A nanobody against a Holdemanella biformis nuclease domain protein

The target was a Phage-Barnase-EndoU-ColicinE5/D-RelE like nuclease 4 domain-containing protein from Holdemanella biformis, or possibly one domain of it. Its site combined helices, strand residues and loops, and the binder was a nanobody of 120 residues. Every structure and binding outcome described here was predicted by a model rather than measured.

Target sequence: MYKPNERDKEIFRQRIIKGAQLFDKYLLHKEFIIITIDFEIYKVTFKKKEFLHLTGLTVNVGENLFYDLCKSSKISKNNINNFQRHNKNTLMTKTENINKLIKFIYADASTNLILKDFIMSSAPNRPFPCAIENSKENMVLAFAKTNNLGLKAKSLRKKTNNEIYTSSHLILAIFSKEENDALANSIVYIKNTRNLLECPNINEYVSIKILNKFIELK

Starting nanobody: EVQLLESGGGEVQPGGSLRLSCAASGFPLSLSWTSWYRQAPGKQREWVSEIAIAGITFYAESVKGRFTISRDNAKNTLYLQMSSLRAEDTAVYYCAKHGYDDERGPYNHWGQGTLVTVKP

Co-folded model of the target and the binder:
Amino acid sequence: MYKPNERDKEIFRQRIIKGAQLFDKYLLHKEFIIITIDFEIYKVTFKKKEFLHLTGLTVNVGENLFYDLCKSSKISKNNINNFQRHNKNTLMTKTENINKLIKFIYADASTNLILKDFIMSSAPNRPFPCAIENSKENMVLAFAKTNNLGLKAKSLRKKTNNEIYTSSHLILAIFSKEENDALANSIVYIKNTRNLLECPNINEYVSIKILNKFIELK
Amino acid sequence: EVQLLESGGGEVQPGGSLRLSCAASGFPLSLSWTSWYRQAPGKQREWVSEIAIAGITFYAESVKGRFTISRDNAKNTLYLQMSSLRAEDTAVYYCAKHGYDDERGPYNHWGQGTLVTVKP
């Protein structure tokens, strides 16, 4: 069992503060519409209470309070338990990568993949409907089901060669909407505009204002 | 077609500042992934910074806190504000537009570059 010293706790504290602020600004309260080159559509979200799990840290406050303390810069080293479930290298990786979480959505997705029916070999009883592989950062973000049809970010981990999935797909586009909007009205990523117009039923997910931009480019 | 034209390079003293510009034509910056790279003499081209379609910015560790990428969508121009310049920042700076096609996969459209020299 790993027992972080005061220096390590301060490193984790700085990272989770920055991570929560980025999470709040760019991910929380939004739904992202991910369209693959095969025209499969995934609706993904990021939930406040899942932030603690994504860091991998063991702490002495509840999930929602943890997030609020991190966002406001009020989280203390004393909130980080002396006994951690993960080893030092794992926690250093997870807490460093929490600051890179937005790269799964907002960074250049040209080499990123949707992995369908994702299973890691270390936990074969925990299937995920999908994951995003970020090849540049050598990381995988797995998504679990919410209340039907939607997905939420659940597990952030280092890519290995032992993951199992039924298929992998390049990302064609990512759009975002505020959680209360019916249709996406913001563009996050576009691989190319011509293939997007061929996606069946895209008007059920993306506003006509956005779609008209691609018609004009054609 | 896609064209990228860098300007604003020159000689500067250590600790000085420069602003690089990249005039883009043939595509809208507002719908494109764009970035700055640099290449020092005898070295490989290295990534410096990029700006996402949504406006989020990313930086190489070596330039964080000193360089700022921005864009003006109305002028279709990408910028790199460089400050606290050091001798190791001497390089030809390139702007790039990310592209993809089915045969090549990911690739960049490149400008011709602008030379930045930080004098000793």

Numbering ran sequentially along each chain, with no antibody scheme. Initially, the nanobody's CDR2 lay against target Y26, K103, Y106 and A107 and the strand around Y189, while CDR3 reached target loop residues D108, S110, L170 and K191.

The first step, W33S, replaced a CDR1 tryptophan that rested on target Y106, A107 and D108. Predicted binding was greatly improved, and this became the best design so far. The serine kept only the D108 contact, but binder E50 gained a hydrogen bond to that residue's backbone, binder F58 reached target Y106, and binder P106 reached target T111. Removing the bulky ring probably let its neighbours settle closer.

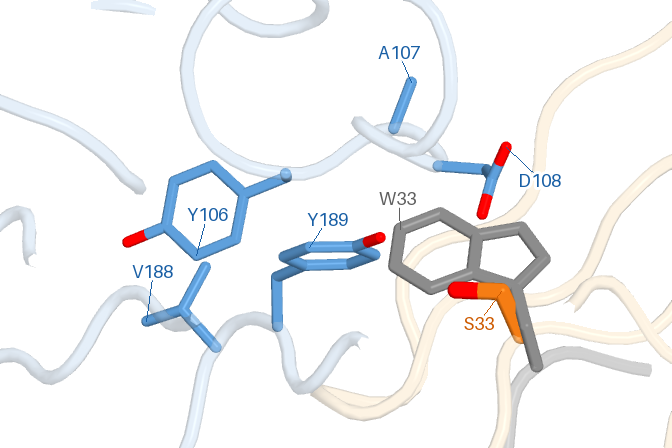
W33S is shown with the old side chain in gray, the new one in orange, and target Y106, A107, D108, V188 and Y189 in blue. Throughout, dashed lines are the polar contacts of just the one model drawn; the text follows the consensus of the predictions, so the two can differ.

With S33 carried forward, the next step combined I53M and Y100D. In CDR2, I53 had lain against target I187, Y189 and I190, while Y100 in CDR3 had met target L170 and K191. The pair ranked far worse. The pose shifted, methionine lost I187, and aspartate only grazed K191. Poorer nonpolar packing was a plausible cause, though neither mutation could be blamed alone.

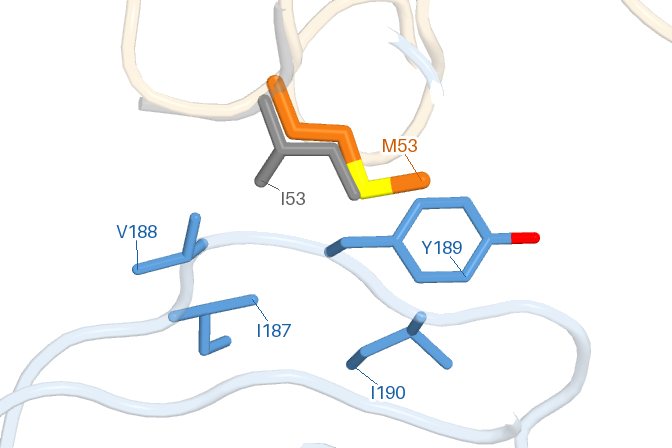
I53M is shown beside target I187, V188, Y189 and I190.

I56L and F58E came together in CDR2, where I56 had touched target Y26 and Y106, and F58 had covered target I102, K103, Y106 and A107. Predicted binding was sharply reduced. Leucine moved onto target I102, Y106 and A107, and glutamate formed a salt bridge with target K103 but sat near the like charge of target D108. Binder S33, E50 and H98 all lost contacts with D108, suggesting that the salt bridge could not pay for the disruption.

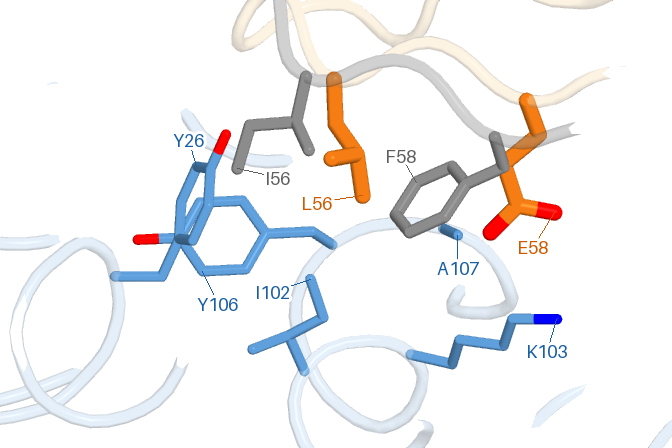
I56L and F58E are shown with target Y26, I102, K103, Y106 and A107.

F58Q then changed only the phenylalanine lying on that patch from target I102 to A107. It scored far below the best design so far. The model found no reliable placement for the nanobody, so the need for a broad nonpolar ring remained an inference.

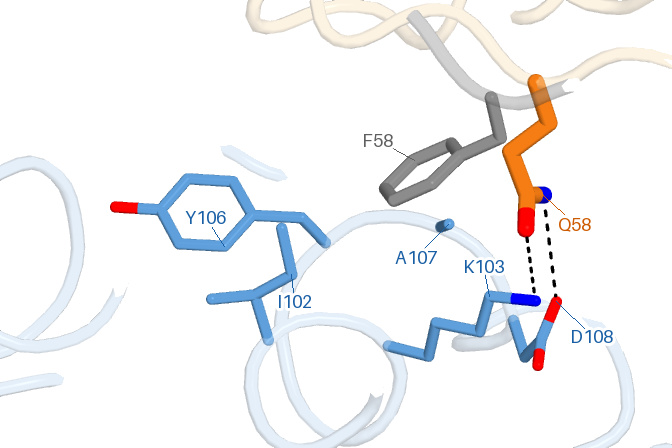
F58Q is shown near target I102, K103, Y106, A107 and D108.

Another step paired F58G, removing the same ring, with P106D, replacing a CDR3 proline that sat against target S110 and T111. Together they were expected to hurt binding severely. The bound arrangement was uncertain, and any cost of losing the ring could not be separated from that of changing the loop.

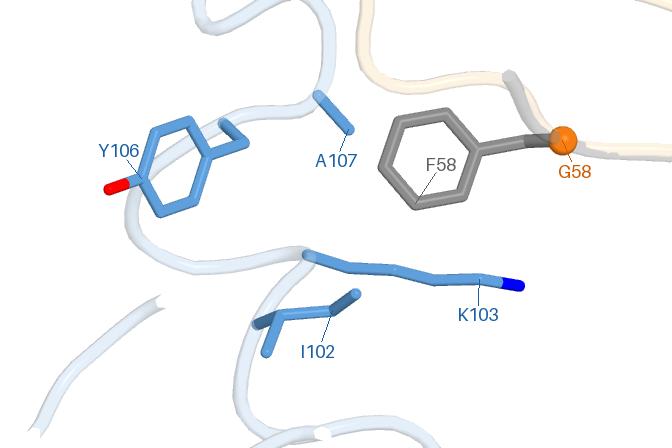
F58G is laid onto the earlier design's pose beside target I102, K103, Y106 and A107.

H98Y exchanged a CDR3 histidine that touched target D108 and hydrogen-bonded to it. The variant ranked far worse. Tyrosine still leaned on D108 but lacked the hydrogen bond, a loss that apparently went uncompensated in this version of the loop.

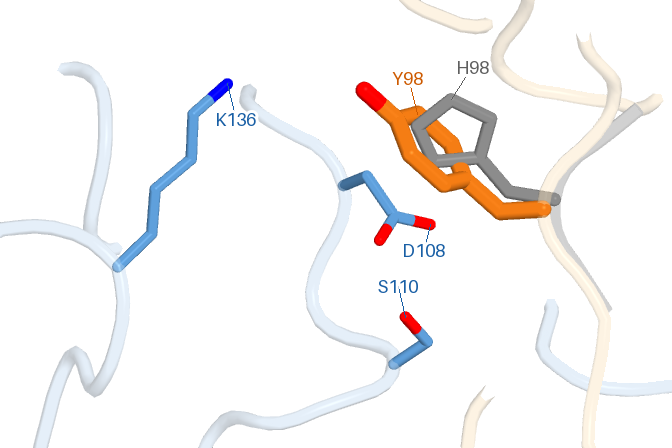
H98Y is shown with target D108, S110 and K136.

Next came Y100L, at the tyrosine resting on target L170 and K191. Predicted binding was reduced. Leucine merely brushed target K191 and N192, and binder P106 lost target S110. Being nonpolar seemed insufficient here without the reach and flat face of the ring.

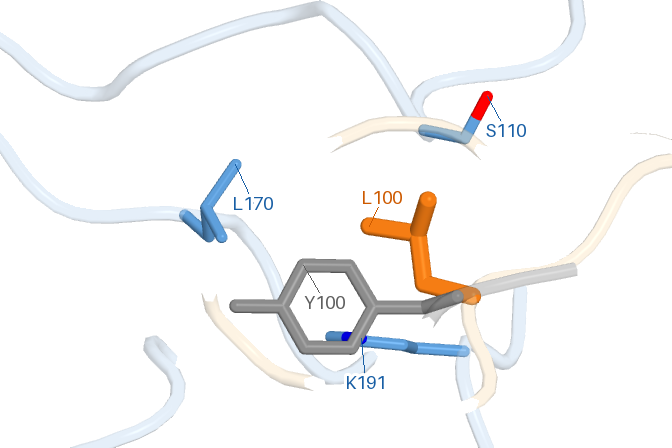
Y100L is shown beside target S110, L170 and K191.

S33R and I53Y enlarged both the serine beside target D108 and the isoleucine on target I187, Y189 and I190. This design scored far below the best so far. No dependable complex emerged; crowding was conceivable at either position, but there were no contacts to confirm it.

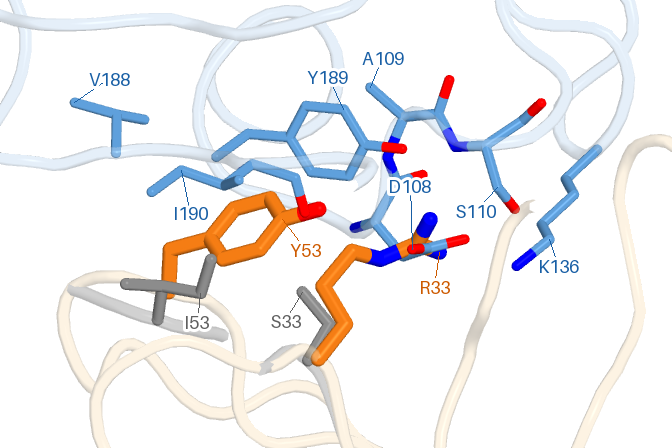
S33R and I53Y are laid onto the earlier design's pose near target D108, S110, K136, Y189 and I190.

I53M then returned alongside Y100E, changing the isoleucine on the target strand and the tyrosine on target L170 and K191. Predicted binding fell steeply, and the nanobody could not be placed with confidence. Both acidic replacements of Y100 had come with I53M, so their own effects stayed unresolved.

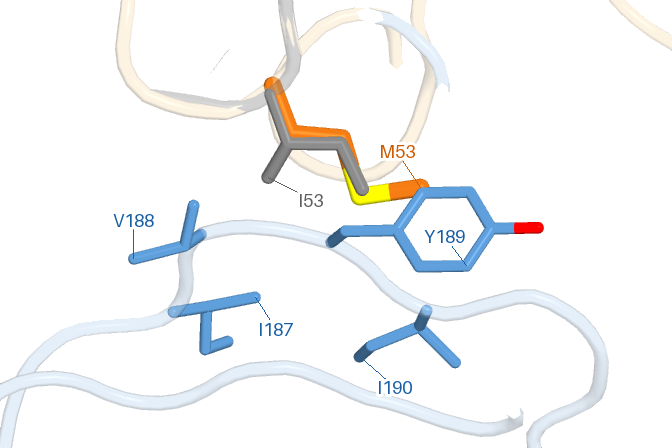
I53M is shown against target I187, V188, Y189 and I190.

E50L replaced the CDR2 glutamate that touched target A107 and D108 and hydrogen-bonded to the D108 backbone. It ranked far worse. Leucine made only faint contact with D108, and its side chain could not accept a hydrogen bond, which probably accounted for the loss.

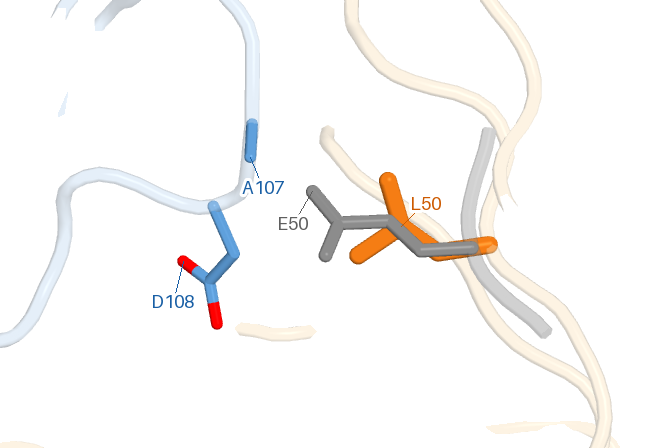
E50L is shown with target A107 and D108.

The following step combined H98Y with N108P in CDR3. The histidine had hydrogen-bonded to target D108, whereas the binder's own N108 had no consistent contact with the target. Predicted binding was improved, and both mutations joined S33 in the best design so far. Y98 now lay against target S110 and T111, and binder P106 gained target L170. Since H98Y alone had ranked far worse, the added proline made the difference, despite forming no lasting target contact itself. It may have constrained the loop so that the tyrosine fitted, although N108P was never tried alone.

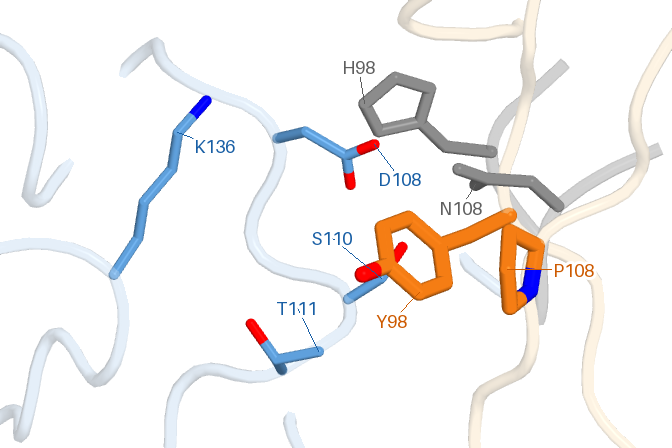
H98Y and N108P are shown with target D108, S110, T111 and K136.

On that new background, L31I changed a CDR1 leucine touching target L217, and I56M changed the isoleucine on target Y26 and Y106. The pair was expected to hurt binding greatly. Yet both residues kept their partners, and methionine added target I102, so the contacts did not explain the result.

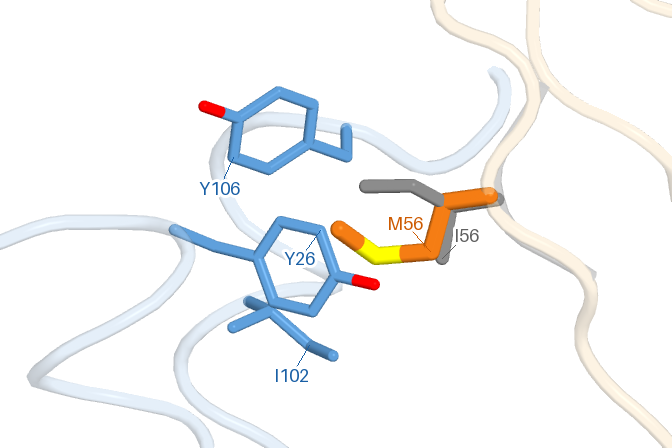
I56M is shown beside target Y26, I102 and Y106.

F58Y added a hydroxyl to the ring covering target I102, K103, Y106 and A107. It scored far below the best design so far, and the model gave no trustworthy arrangement. Perhaps the patch had no room for the hydroxyl, or no partner to offset the cost of burying it.

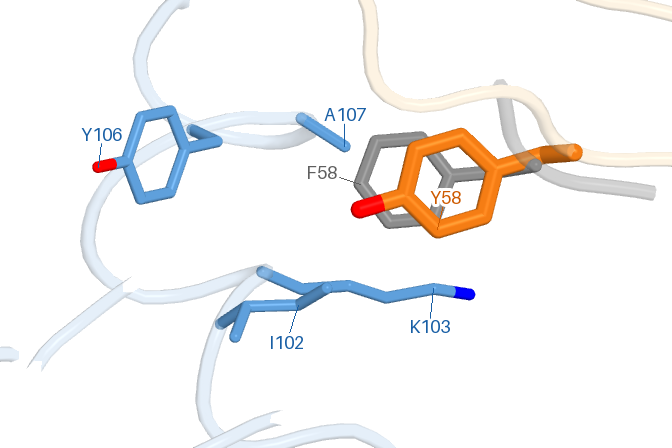
F58Y is shown with target I102, K103, Y106 and A107.

L31V and Y98R altered the leucine on target L217 and the tyrosine on target S110 and T111. Predicted binding was greatly reduced. Valine only skimmed target I187, I190 and L217, while arginine formed a salt bridge with target D108 but approached the positive target K136. Binder E50 now sat near the like charge of D108, binder Y100 lost target L170, and binder P106 lost target S110 and T111. The new charge pair seemed to be outweighed by repulsion and lost packing, though either mutation could have contributed.

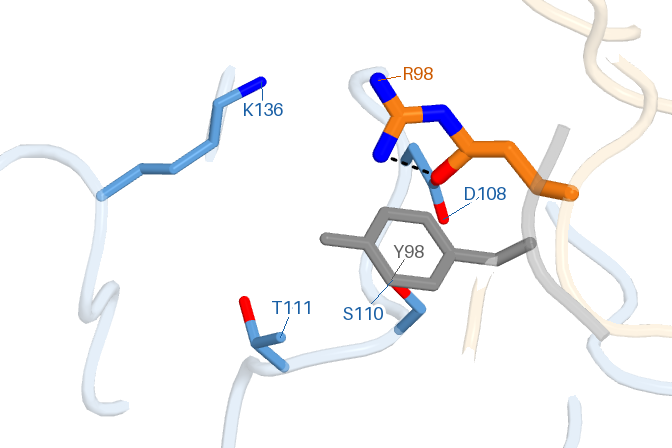
Y98R is shown among target D108, S110, T111 and K136.

I56R and Y98F replaced the isoleucine against target Y26 and Y106 and removed the hydroxyl from the tyrosine on target S110 and T111. The variant ranked far worse and had no well-defined placement. A charge on a nonpolar patch was a plausible cause, but the missing hydroxyl might also have mattered.

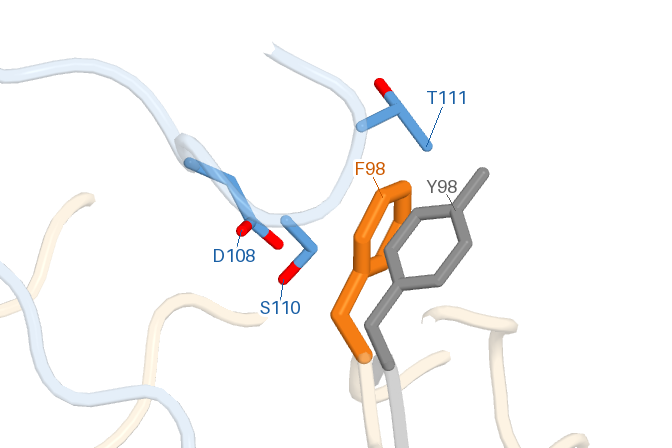
Y98F is laid onto the earlier design's pose beside target D108, S110 and T111.

The best design overall carried W33S, H98Y and N108P. It ranked far better than the starting nanobody, and its interface was confidently predicted.

Final nanobody: EVQLLESGGGEVQPGGSLRLSCAASGFPLSLSSTSWYRQAPGKQREWVSEIAIAGITFYAESVKGRFTISRDNAKNTLYLQMSSLRAEDTAVYYCAKYGYDDERGPYPHWGQGTLVTVKP

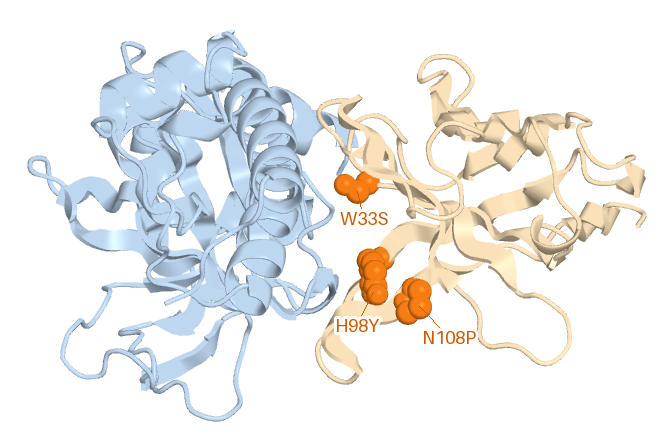
The whole final complex is shown with the target in pale blue, the binder in pale orange, and the side chains from W33S, H98Y and N108P as orange spheres.

Taken together, the predictions favored a largely nonpolar CDR2 face, with binder F58 on the target patch from I102 to A107, I56 against target Y26 and Y106, and I53 on the target strand. The case for phenylalanine was clearest, since even tyrosine ranked far worse, whereas the isoleucines, like binder L31, were changed only in pairs. Beside target D108, the predictions favored a small serine at binder position 33 and a glutamate at 50 to hydrogen-bond with the backbone.

In CDR3, they favored Y100 on target L170 and K191, with binder P106 and Y98 on target S110 and T111, the tyrosine at 98 only when accompanied by binder P108. They argued against bulk at binder position 33, polar groups at 58, leucine at 50 or 100, and salt bridges gained at the expense of the surrounding packing.